The binder, a nanobody, covers a mostly nonpolar surface on its target: leucine, isoleucine, cysteine and aromatic side chains from several helices, with a phenylalanine on an adjoining loop and a few acidic and basic residues among them. The target is a bacterial cell wall hydrolase SleB domain-containing protein. No binding was measured for anything below: the structures and the outcomes alike are computed predictions.

Target sequence: MLNIESELHELAITTWLESSSEGFCGMLAVAHVILNRVEDKRWPGTIRSVVHQPYQFSCWNSDQGMDNWRAYRLEAIHESPAWKECLKVCCGAYFGFLPDPTDGSCHYLVSEIADRTHWAEGVEPTVVIGAHSFFNNVD
Starting nanobody: QVQLQESGGGLVQPGGSLRLSCAASGDIRSFYAMGWYRQSPGKQRELVATIVLRDLILHVYSVKGRFTISRENAKNAWYLQMNSLKPEDTGVYYCHAARDRRDSSWGQGTQVTVSS

Structure prediction before any mutation:
């Protein structure tokens, strides 16, 4: 059974792990990419399935270094000032209160690595928000 | 479909206060989002404030510190306390509630006019 609280928790945890240092706009953008994927037939139809796809969100990669980093981060999540903001952002995105700043993007990356990323080579970002570049024109 | 009814709008001088109420036909404990939007003439409807997941509050930046959203489960209603009103707060205020991403309802709207 799809549980709305569980879906929102998956969205918020993933968004926080991926973008908590980016502030309101950066977190909103990442949350919308996840939600855009859920609505796109190229991806699975639930937030849980989208965020746990292998190699799509490095915060969920299964290796010792990432497992340790994730555990360390999650242990302190309630002390993070960004966590409550991330929850608000993700709920706002999910319920449609906060518009998509990425123009329907399903792909993003850290802007510094765009020239070293195969699918982004020669592709202009749709929008840049904080340290991330967002793309609605890939595949 | 849950029916929502706003009340408490009116004409007020700048610096004044109003308290808006939203009454719902269904049990408000079933909503994951409940809030207020406003629409000024010639503008799109915009979020003012919302309560999500029972207790997380999101305000539009221009009303932070002046407006307070709250809910009262016993009266099956939620409220917008508007203090330090400015002419730019003039508009039609709508209550909004959602049980799910695609299951939401809007009220009919109540006019708030702030003029000297």
């Amino acid at each position: 059974m799809l549980n709305i609280e569980s879906e929102l928790h998956e969205l918020a945890i993933t968004t926080w792990l991926e973008s908590s240092s980016e502030g309101f706009c950066g977190m909103l953008a990442v949350a919308h990419v996840i939600l855009n994927r859920v609505e796109d037939k190229r991806w699975p139809g639930t937030i849980r399935s989208v965020v746990h796809q292998p190699y799509q969100f490095s915060c969920w990669n299964s290796d010792q270094g990432m497992d340790n980093w994730r555990a360390y981060r999650l242990e302190a999540i309630h002390e993070s000032p960004a966590w409550k903001e991330c929850l608000k952002v993700c709920c706002g995105a999910y319920f449609g209160f906060l518009p998509d700043p990425t123009d329907g993007s399903c792909h993003y990356l850290v802007s510094e690595i765009a020239d070293r990323t195969h699918w982004a080579e020669g592709v202009e970002p749709t929008v840049v928000i904080g340290a991330h570049s967002f793309f609605n024109n890939v595949d | 479909q849950v029916q929502l009814q706003e009340s408490g709008g009116g004409l007020v001088q700048p610096g004044g206060s109003l308290r808006l109420s939203c009454a719902a036909s269904g049990d408000i404990r079933s909503f994951y989002a409940m809030g207020w939007y406003r629409q000024s003439p010639g503008k799109q409807r915009e979020l003012v404030a919302t309560i999500v997941l029972r207790d997380l509050i999101l305000h539009v930046y221009s009303v932070k510190g002046r407006f307070t959203i709250s809910r009262e489960n016993a009266k099956n209603a939620w409220y917008l306390q508007m203090n330090s009103l400015k002419p730019e707060d003039t508009g039609v205020y709508y209550c909004h509630a959602a049980r799910d991403r695609r299951d939401s309802s809007w009220g009919q709207g109540t006019q708030v006019t702030v003029s000297s």

Numbering simply runs along each chain, so it won't match antibody schemes. In the starting model, the binder's Y32 (CDR1) lay against the target's I4, E5 and F95. Its A33, Y37, L47, T50, V52 and H96 all touched target F97. From CDR2, L53 reached L8 and C91, L56 reached L87, and the backbone of I57 hydrogen-bonded to K88. In CDR3, A98 met F95, D100 met I4 and Y94, and R101 and R102 both formed salt bridges with E39. A mutation was carried forward only if its trial produced a new incumbent.

Trial 1 made two mutations to the starting design, A33S in CDR1 and L53V in CDR2. Predicted binding was greatly reduced, so the start remained the incumbent. A33 had sat on target F95 and F97, and L53 on L8 and C91. The variant's placement could not be modelled reliably, so its new contacts are unknown. A polar hydroxyl at 33 and a smaller side chain at 53 may both suit this greasy surface less well, but the pair can't be separated.

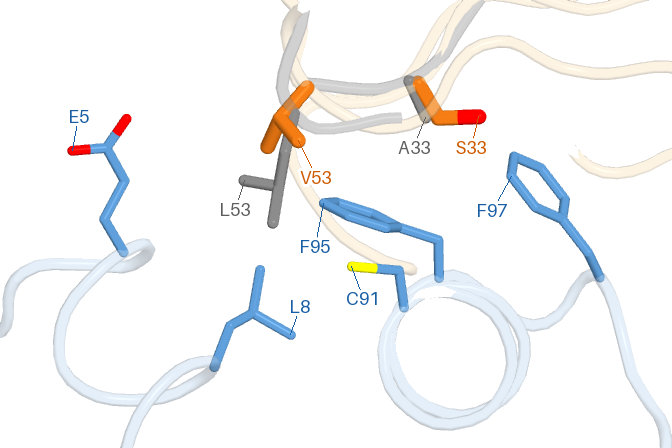
A33S and L53V laid onto the earlier design's pose, old side chains gray and new ones orange, with target E5, L8, C91, F95 and F97 in blue. Dashes in these pictures mark polar contacts in a single prediction; the text counts only contacts that most of the models share.

Trial 2 tested Y32T in CDR1. It was computed to be strongly unfavorable, and the incumbent stood. The tyrosine ring had covered target I4, E5 and F95; with threonine, the model gave no trustworthy placement. The likely reason is lost aromatic bulk, since threonine is much too small to cover the same three residues.

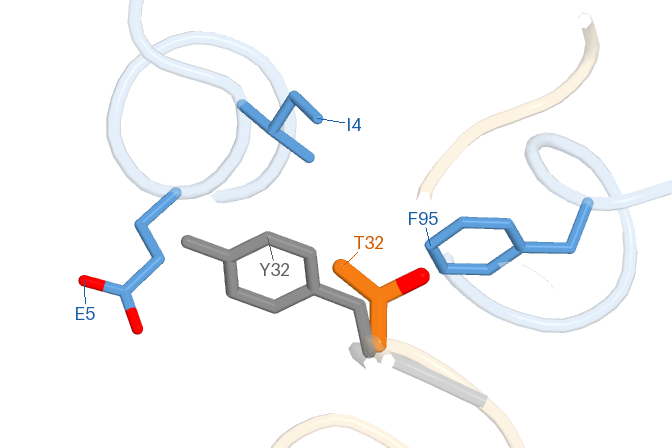
Y32T laid onto the earlier design's pose, with target I4, E5 and F95.

Trial 3 tested I57E in CDR2. Computed binding went down sharply, leaving the incumbent in place. I57 had used its backbone, not its side chain, to hydrogen-bond to target K88. A glutamate might have looked attractive beside a lysine, yet the variant's pose was too uncertain to show whether they met. The contacts don't explain the size of this loss.

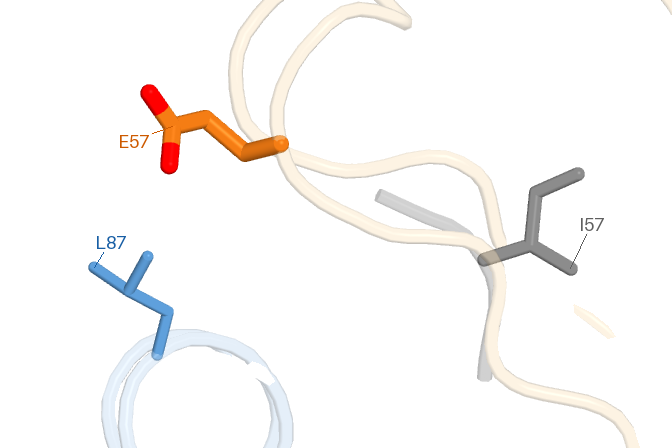
I57E laid onto the earlier design's pose, with target L87.

Trial 4 returned to CDR1 with Y32K. Predicted binding was again much reduced, and the incumbent was kept. Here the side chain was long, and its positive charge could in principle have suited target E5. But lysine has no ring to lay on I4 and F95, which is probably what counted. No dependable pose emerged to check this.

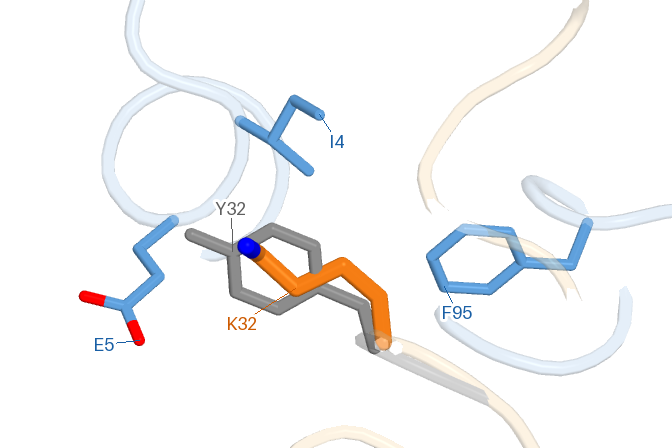
Y32K laid onto the earlier design's pose, with target I4, E5 and F95.

Trial 5 tested A98L in CDR3. Predicted binding was improved, and this design became the incumbent. The small alanine had touched only target F95; leucine reached both F95 and F97, and the neighboring V52 also picked up F95. The natural inference is that a larger nonpolar side chain buries more of the two phenylalanines.

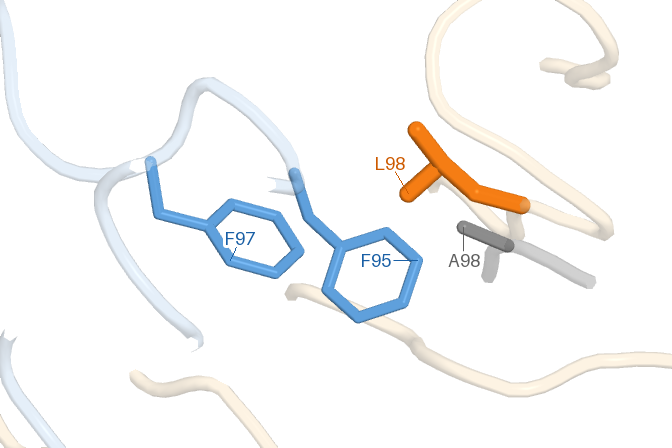
A98L, with target F95 and F97.

Trial 6 combined L56F in CDR2 with L98V in CDR3, on the incumbent carrying L98. The result was a large predicted loss, so neither mutation was kept. L56 had rested on target L87, and L98 on F95 and F97. The new placement was unreliable. Valine's shorter reach at 98 may have contributed, as may a poor fit for the bulky ring at 56, but nothing here tells them apart.

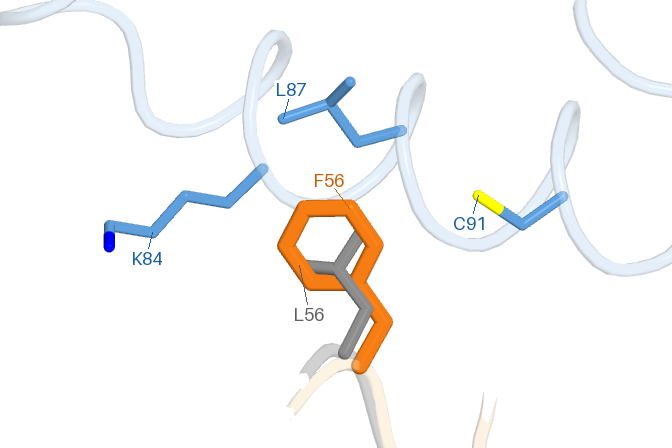
L56F, with target K84, L87 and C91.

Trial 7 tested V52F in CDR2. Computed binding went up, and the mutation joined A98L in the incumbent. V52 had touched target C91, F95 and F97; phenylalanine kept all three and added G92. A flat, nonpolar ring plausibly covers this patch more fully than valine does. Nearby, the binder's own L58 moved off target K88 and onto the binder's L98.

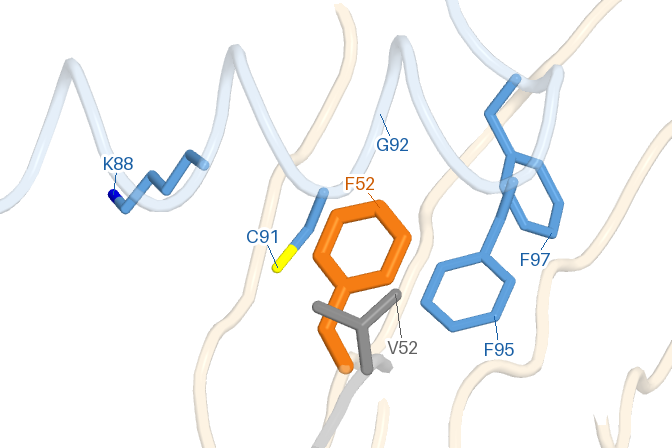
V52F, with target K88, C91, G92, F95 and F97.

Trial 8 made two CDR2 mutations, R54Y and L58N. Together they were computed to be favorable, and the variant became the incumbent. R54 had made no lasting contact with the target, whereas Y54 both packed against E5 and hydrogen-bonded to it. N58 came no closer than a marginal touch on K88. L53 now contacted E5 and L8, while L56 let go of K88. The new tyrosine contacts are a plausible source of the gain, but L58N was never tested alone and may have helped.

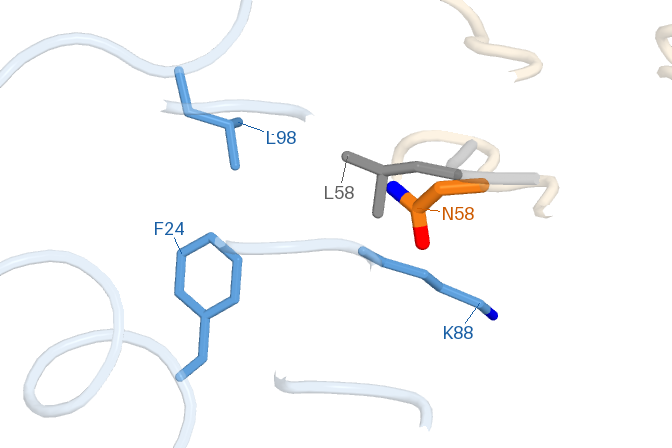
L58N, with target F24 and K88 and the binder's own L98.

Trial 9 tested R102Y in CDR3. Predicted binding was about unchanged, so the incumbent stayed. R102 had paired with target E39 in the starting model, but in the incumbent it no longer held any steady contact. Y102 gained a hydrogen bond to E39. One more polar contact evidently added little to the prediction, perhaps because R101 already engaged that glutamate.

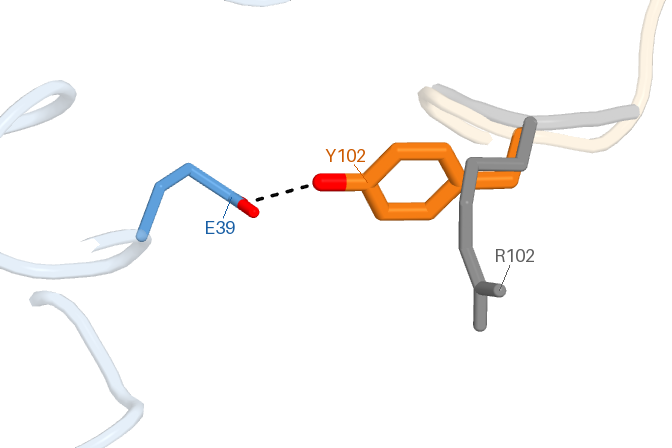
R102Y, with target E39.

Trial 10 tested L98E in CDR3. Predicted binding was greatly reduced, and L98 was retained. This case is instructive because the contact list hardly changed: E98 still touched target F95 and F97, and H96 even gained F97. The probable problem is charge, since a carboxylate pressed against two phenylalanines gives up water and gets little in return.

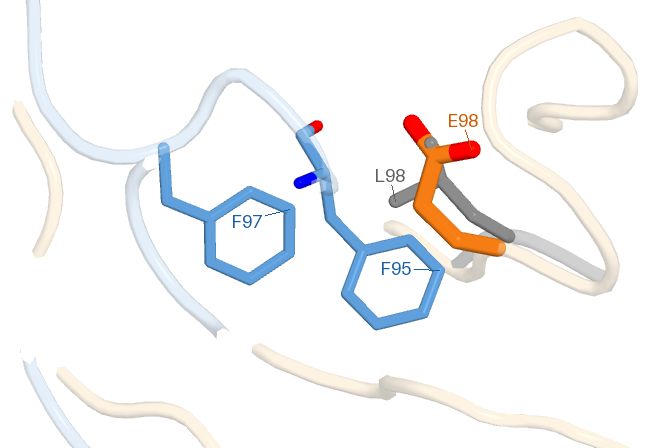
L98E, with target F95 and F97.

Trial 11 paired F52W with Y54I in CDR2. The combination was computed to be strongly unfavorable, and the incumbent held. F52 had covered target C91, G92, F95 and F97, and Y54 had packed on and hydrogen-bonded to E5. Isoleucine cannot make that side-chain hydrogen bond, and tryptophan may be too large for the space, but the pose was unreliable and the two effects are tangled.

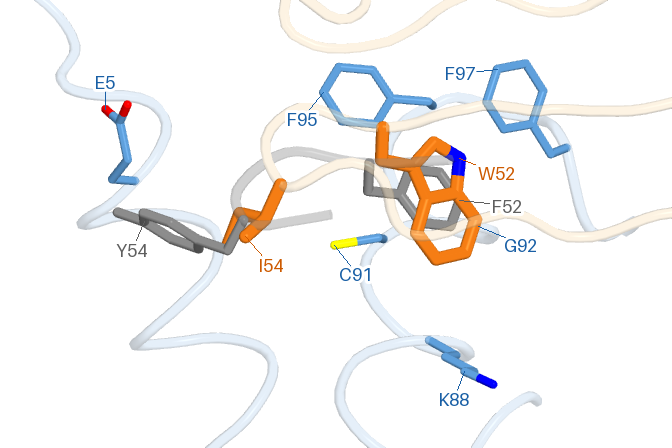
F52W and Y54I, with target E5, K88, C91, G92, F95 and F97.

Trial 12 tested R29S in CDR1. Predicted binding was essentially unchanged, and the incumbent stayed as it was. Neither arginine nor serine made a steady contact with the target at this position, which fits the flat result.

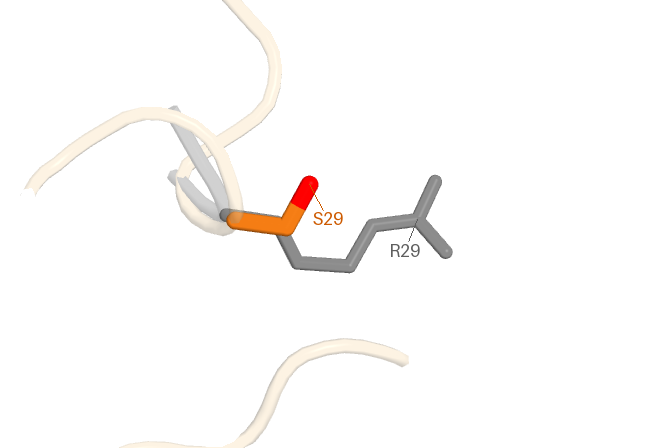
R29S, with no target residue close enough to be drawn.

Trial 13 combined T50N in CDR2 with D100Y in CDR3. Computed binding went down by a large margin, so both were dropped. Yet N50 still touched target F97, as T50 had, and Y100 still touched I4, as D100 had. The contacts don't account for the loss, nor do they show which mutation was responsible.

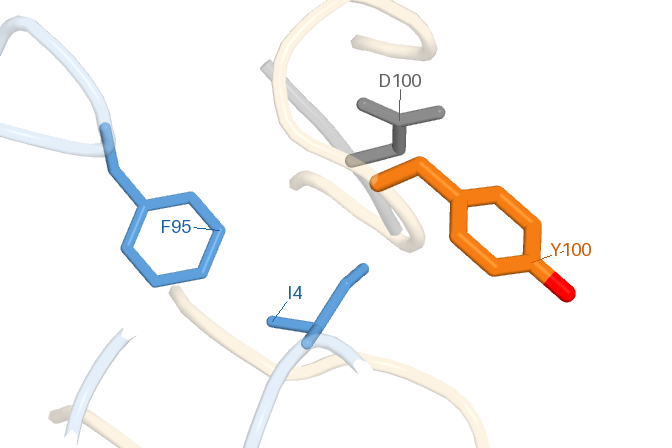
D100Y, with target I4 and F95.

Trial 14 tested L98H in CDR3. Predicted binding came out level with the incumbent, which was kept. H98 stayed on target F95 and F97 and added a side-chain hydrogen bond to the backbone of F95. Histidine has an aromatic ring and need not carry a full charge, which may be why it was tolerated here when glutamate was not.

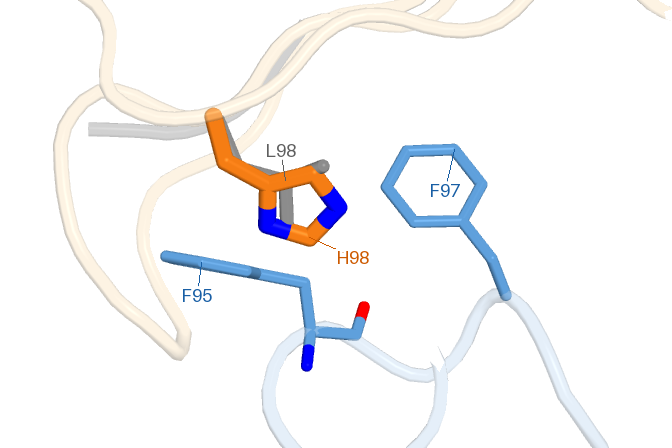
L98H, with target F95 and F97.

Trial 15 combined Y32V in CDR1 with R101L in CDR3. It brought a large predicted loss, and the incumbent remained. V32 kept target F95 but lost I4. L101 packed on Y94 and F95 but gave up the salt bridge to E39 and the hydrogen bond to the backbone of Y94. L53 also came away from E5 and L8, and I57 lost its backbone hydrogen bond to K88. Losing both the ring and the positive charge could explain this, though their shares are unknown.

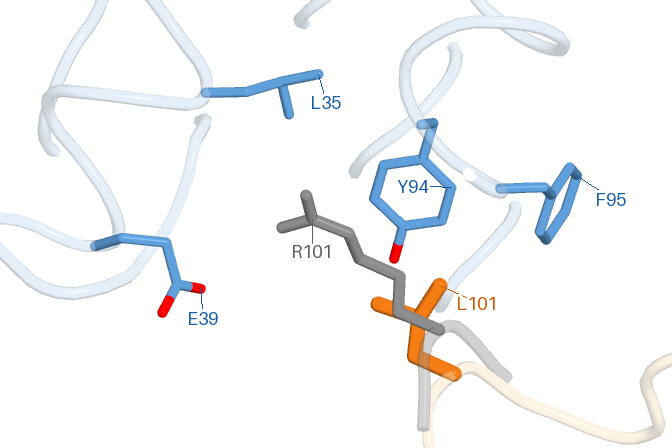
R101L, with target L35, E39, Y94 and F95.

Trial 16 tested F52R in CDR2. Predicted binding was much reduced, and F52 was kept. The phenylalanine had lain across target C91, G92, F95 and F97; arginine left no dependable pose. A positive charge is probably a poor match for so nonpolar a patch, with K88 close by as well.

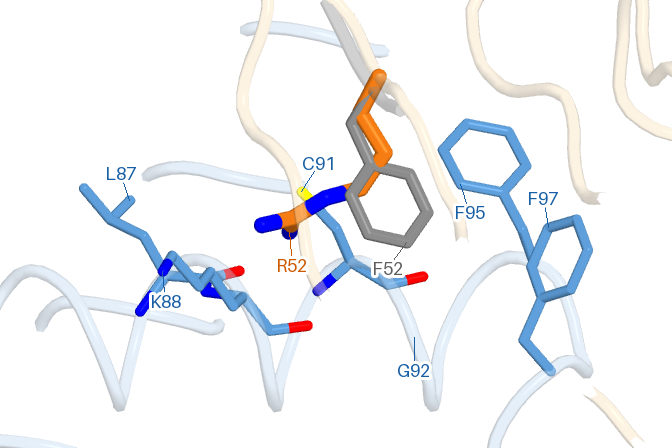
F52R laid onto the earlier design's pose, with target L87, K88, C91, G92, F95 and F97.

Trial 17 combined A33Y in CDR1 with F52W in CDR2. This too was computed to be highly unfavorable, and the incumbent survived. A33 had touched target F95 and F97, which F52 also covered. Enlarging both side chains over the same two phenylalanines may have caused crowding, but the uncertain pose neither confirms that nor assigns blame.

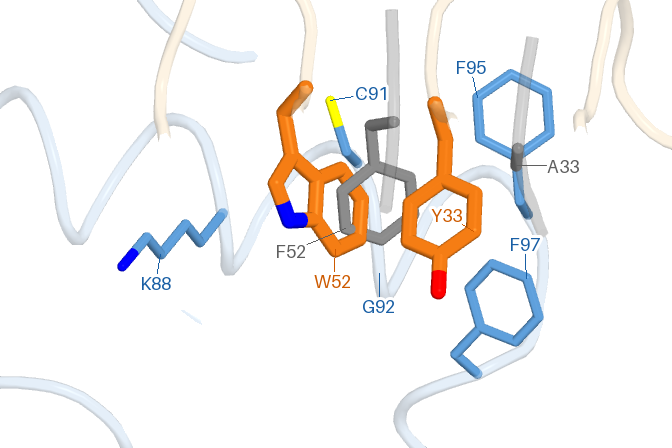
A33Y and F52W, with target K88, C91, G92, F95 and F97.

Trial 18 tested Y32G in CDR1. Predicted binding was reduced, clearly though less drastically than with the other replacements at 32, and the incumbent was unchanged. Y32 had packed on target I4 and F95; glycine, with no side chain, only grazed F95. A33 lost F97, and L53 lost E5 and L8, so the damage appeared to spread beyond the mutated position.

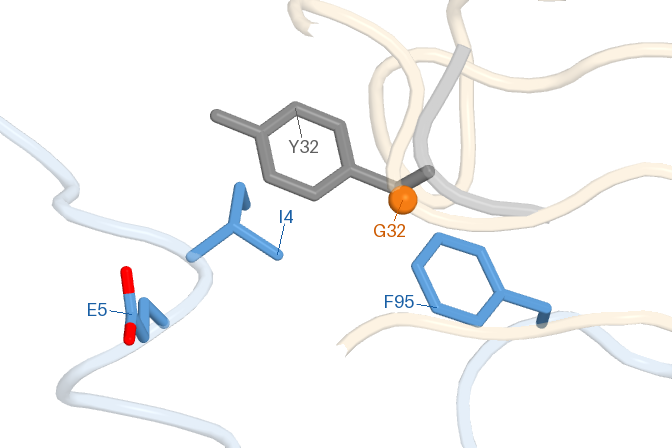
Y32G, with target I4, E5 and F95.

The best design overall was therefore the one from trial 8, carrying A98L, V52F, R54Y and L58N. It was predicted to bind far better than the start, with a confidently modelled interface.

Final nanobody: QVQLQESGGGLVQPGGSLRLSCAASGDIRSFYAMGWYRQSPGKQRELVATIFLYDLINHVYSVKGRFTISRENAKNAWYLQMNSLKPEDTGVYYCHALRDRRDSSWGQGTQVTVSS

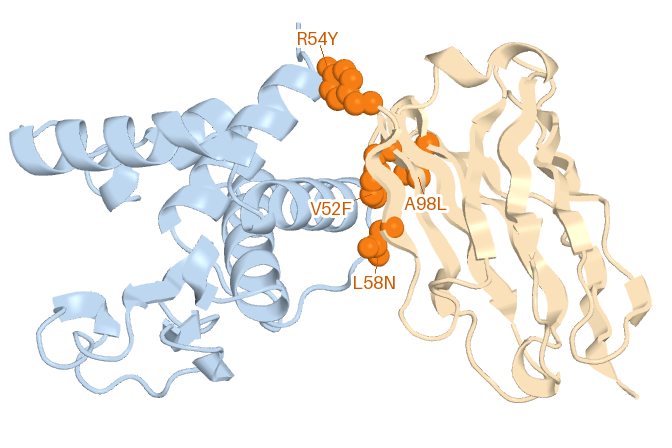
The whole final complex, target pale blue and binder pale orange, with the side chains that differ from the start as orange spheres.

What does this target want from a binder? The predictions favor nonpolar coverage of F95 and F97 above all. At binder position 52, that means phenylalanine: it beat valine, arginine was far worse, and tryptophan failed both times, though always with a second mutation. At 98, leucine beat alanine and histidine matched it, while glutamate should be avoided even though it keeps the contacts. Valine there is doubtful, having been tried only alongside L56F.

Position 32 calls for tyrosine, on I4 and F95. Threonine, lysine and glycine all lowered predicted binding, as did valine in combination with R101L. At 54, tyrosine is favored for its contacts with E5, with the caveat that it arrived together with L58N. At 101, arginine is the sensible choice for E39 and Y94, though its replacement was never tested alone.

The predictions also favor leaving I57 in place and avoiding glutamate there. A33, T50, L53, L56 and D100 are best kept too, but more tentatively, because they were changed only in pairs. Positions 29 and 102 looked tolerant of the single replacement each received, so they offer freedom rather than an evident route to stronger predicted binding.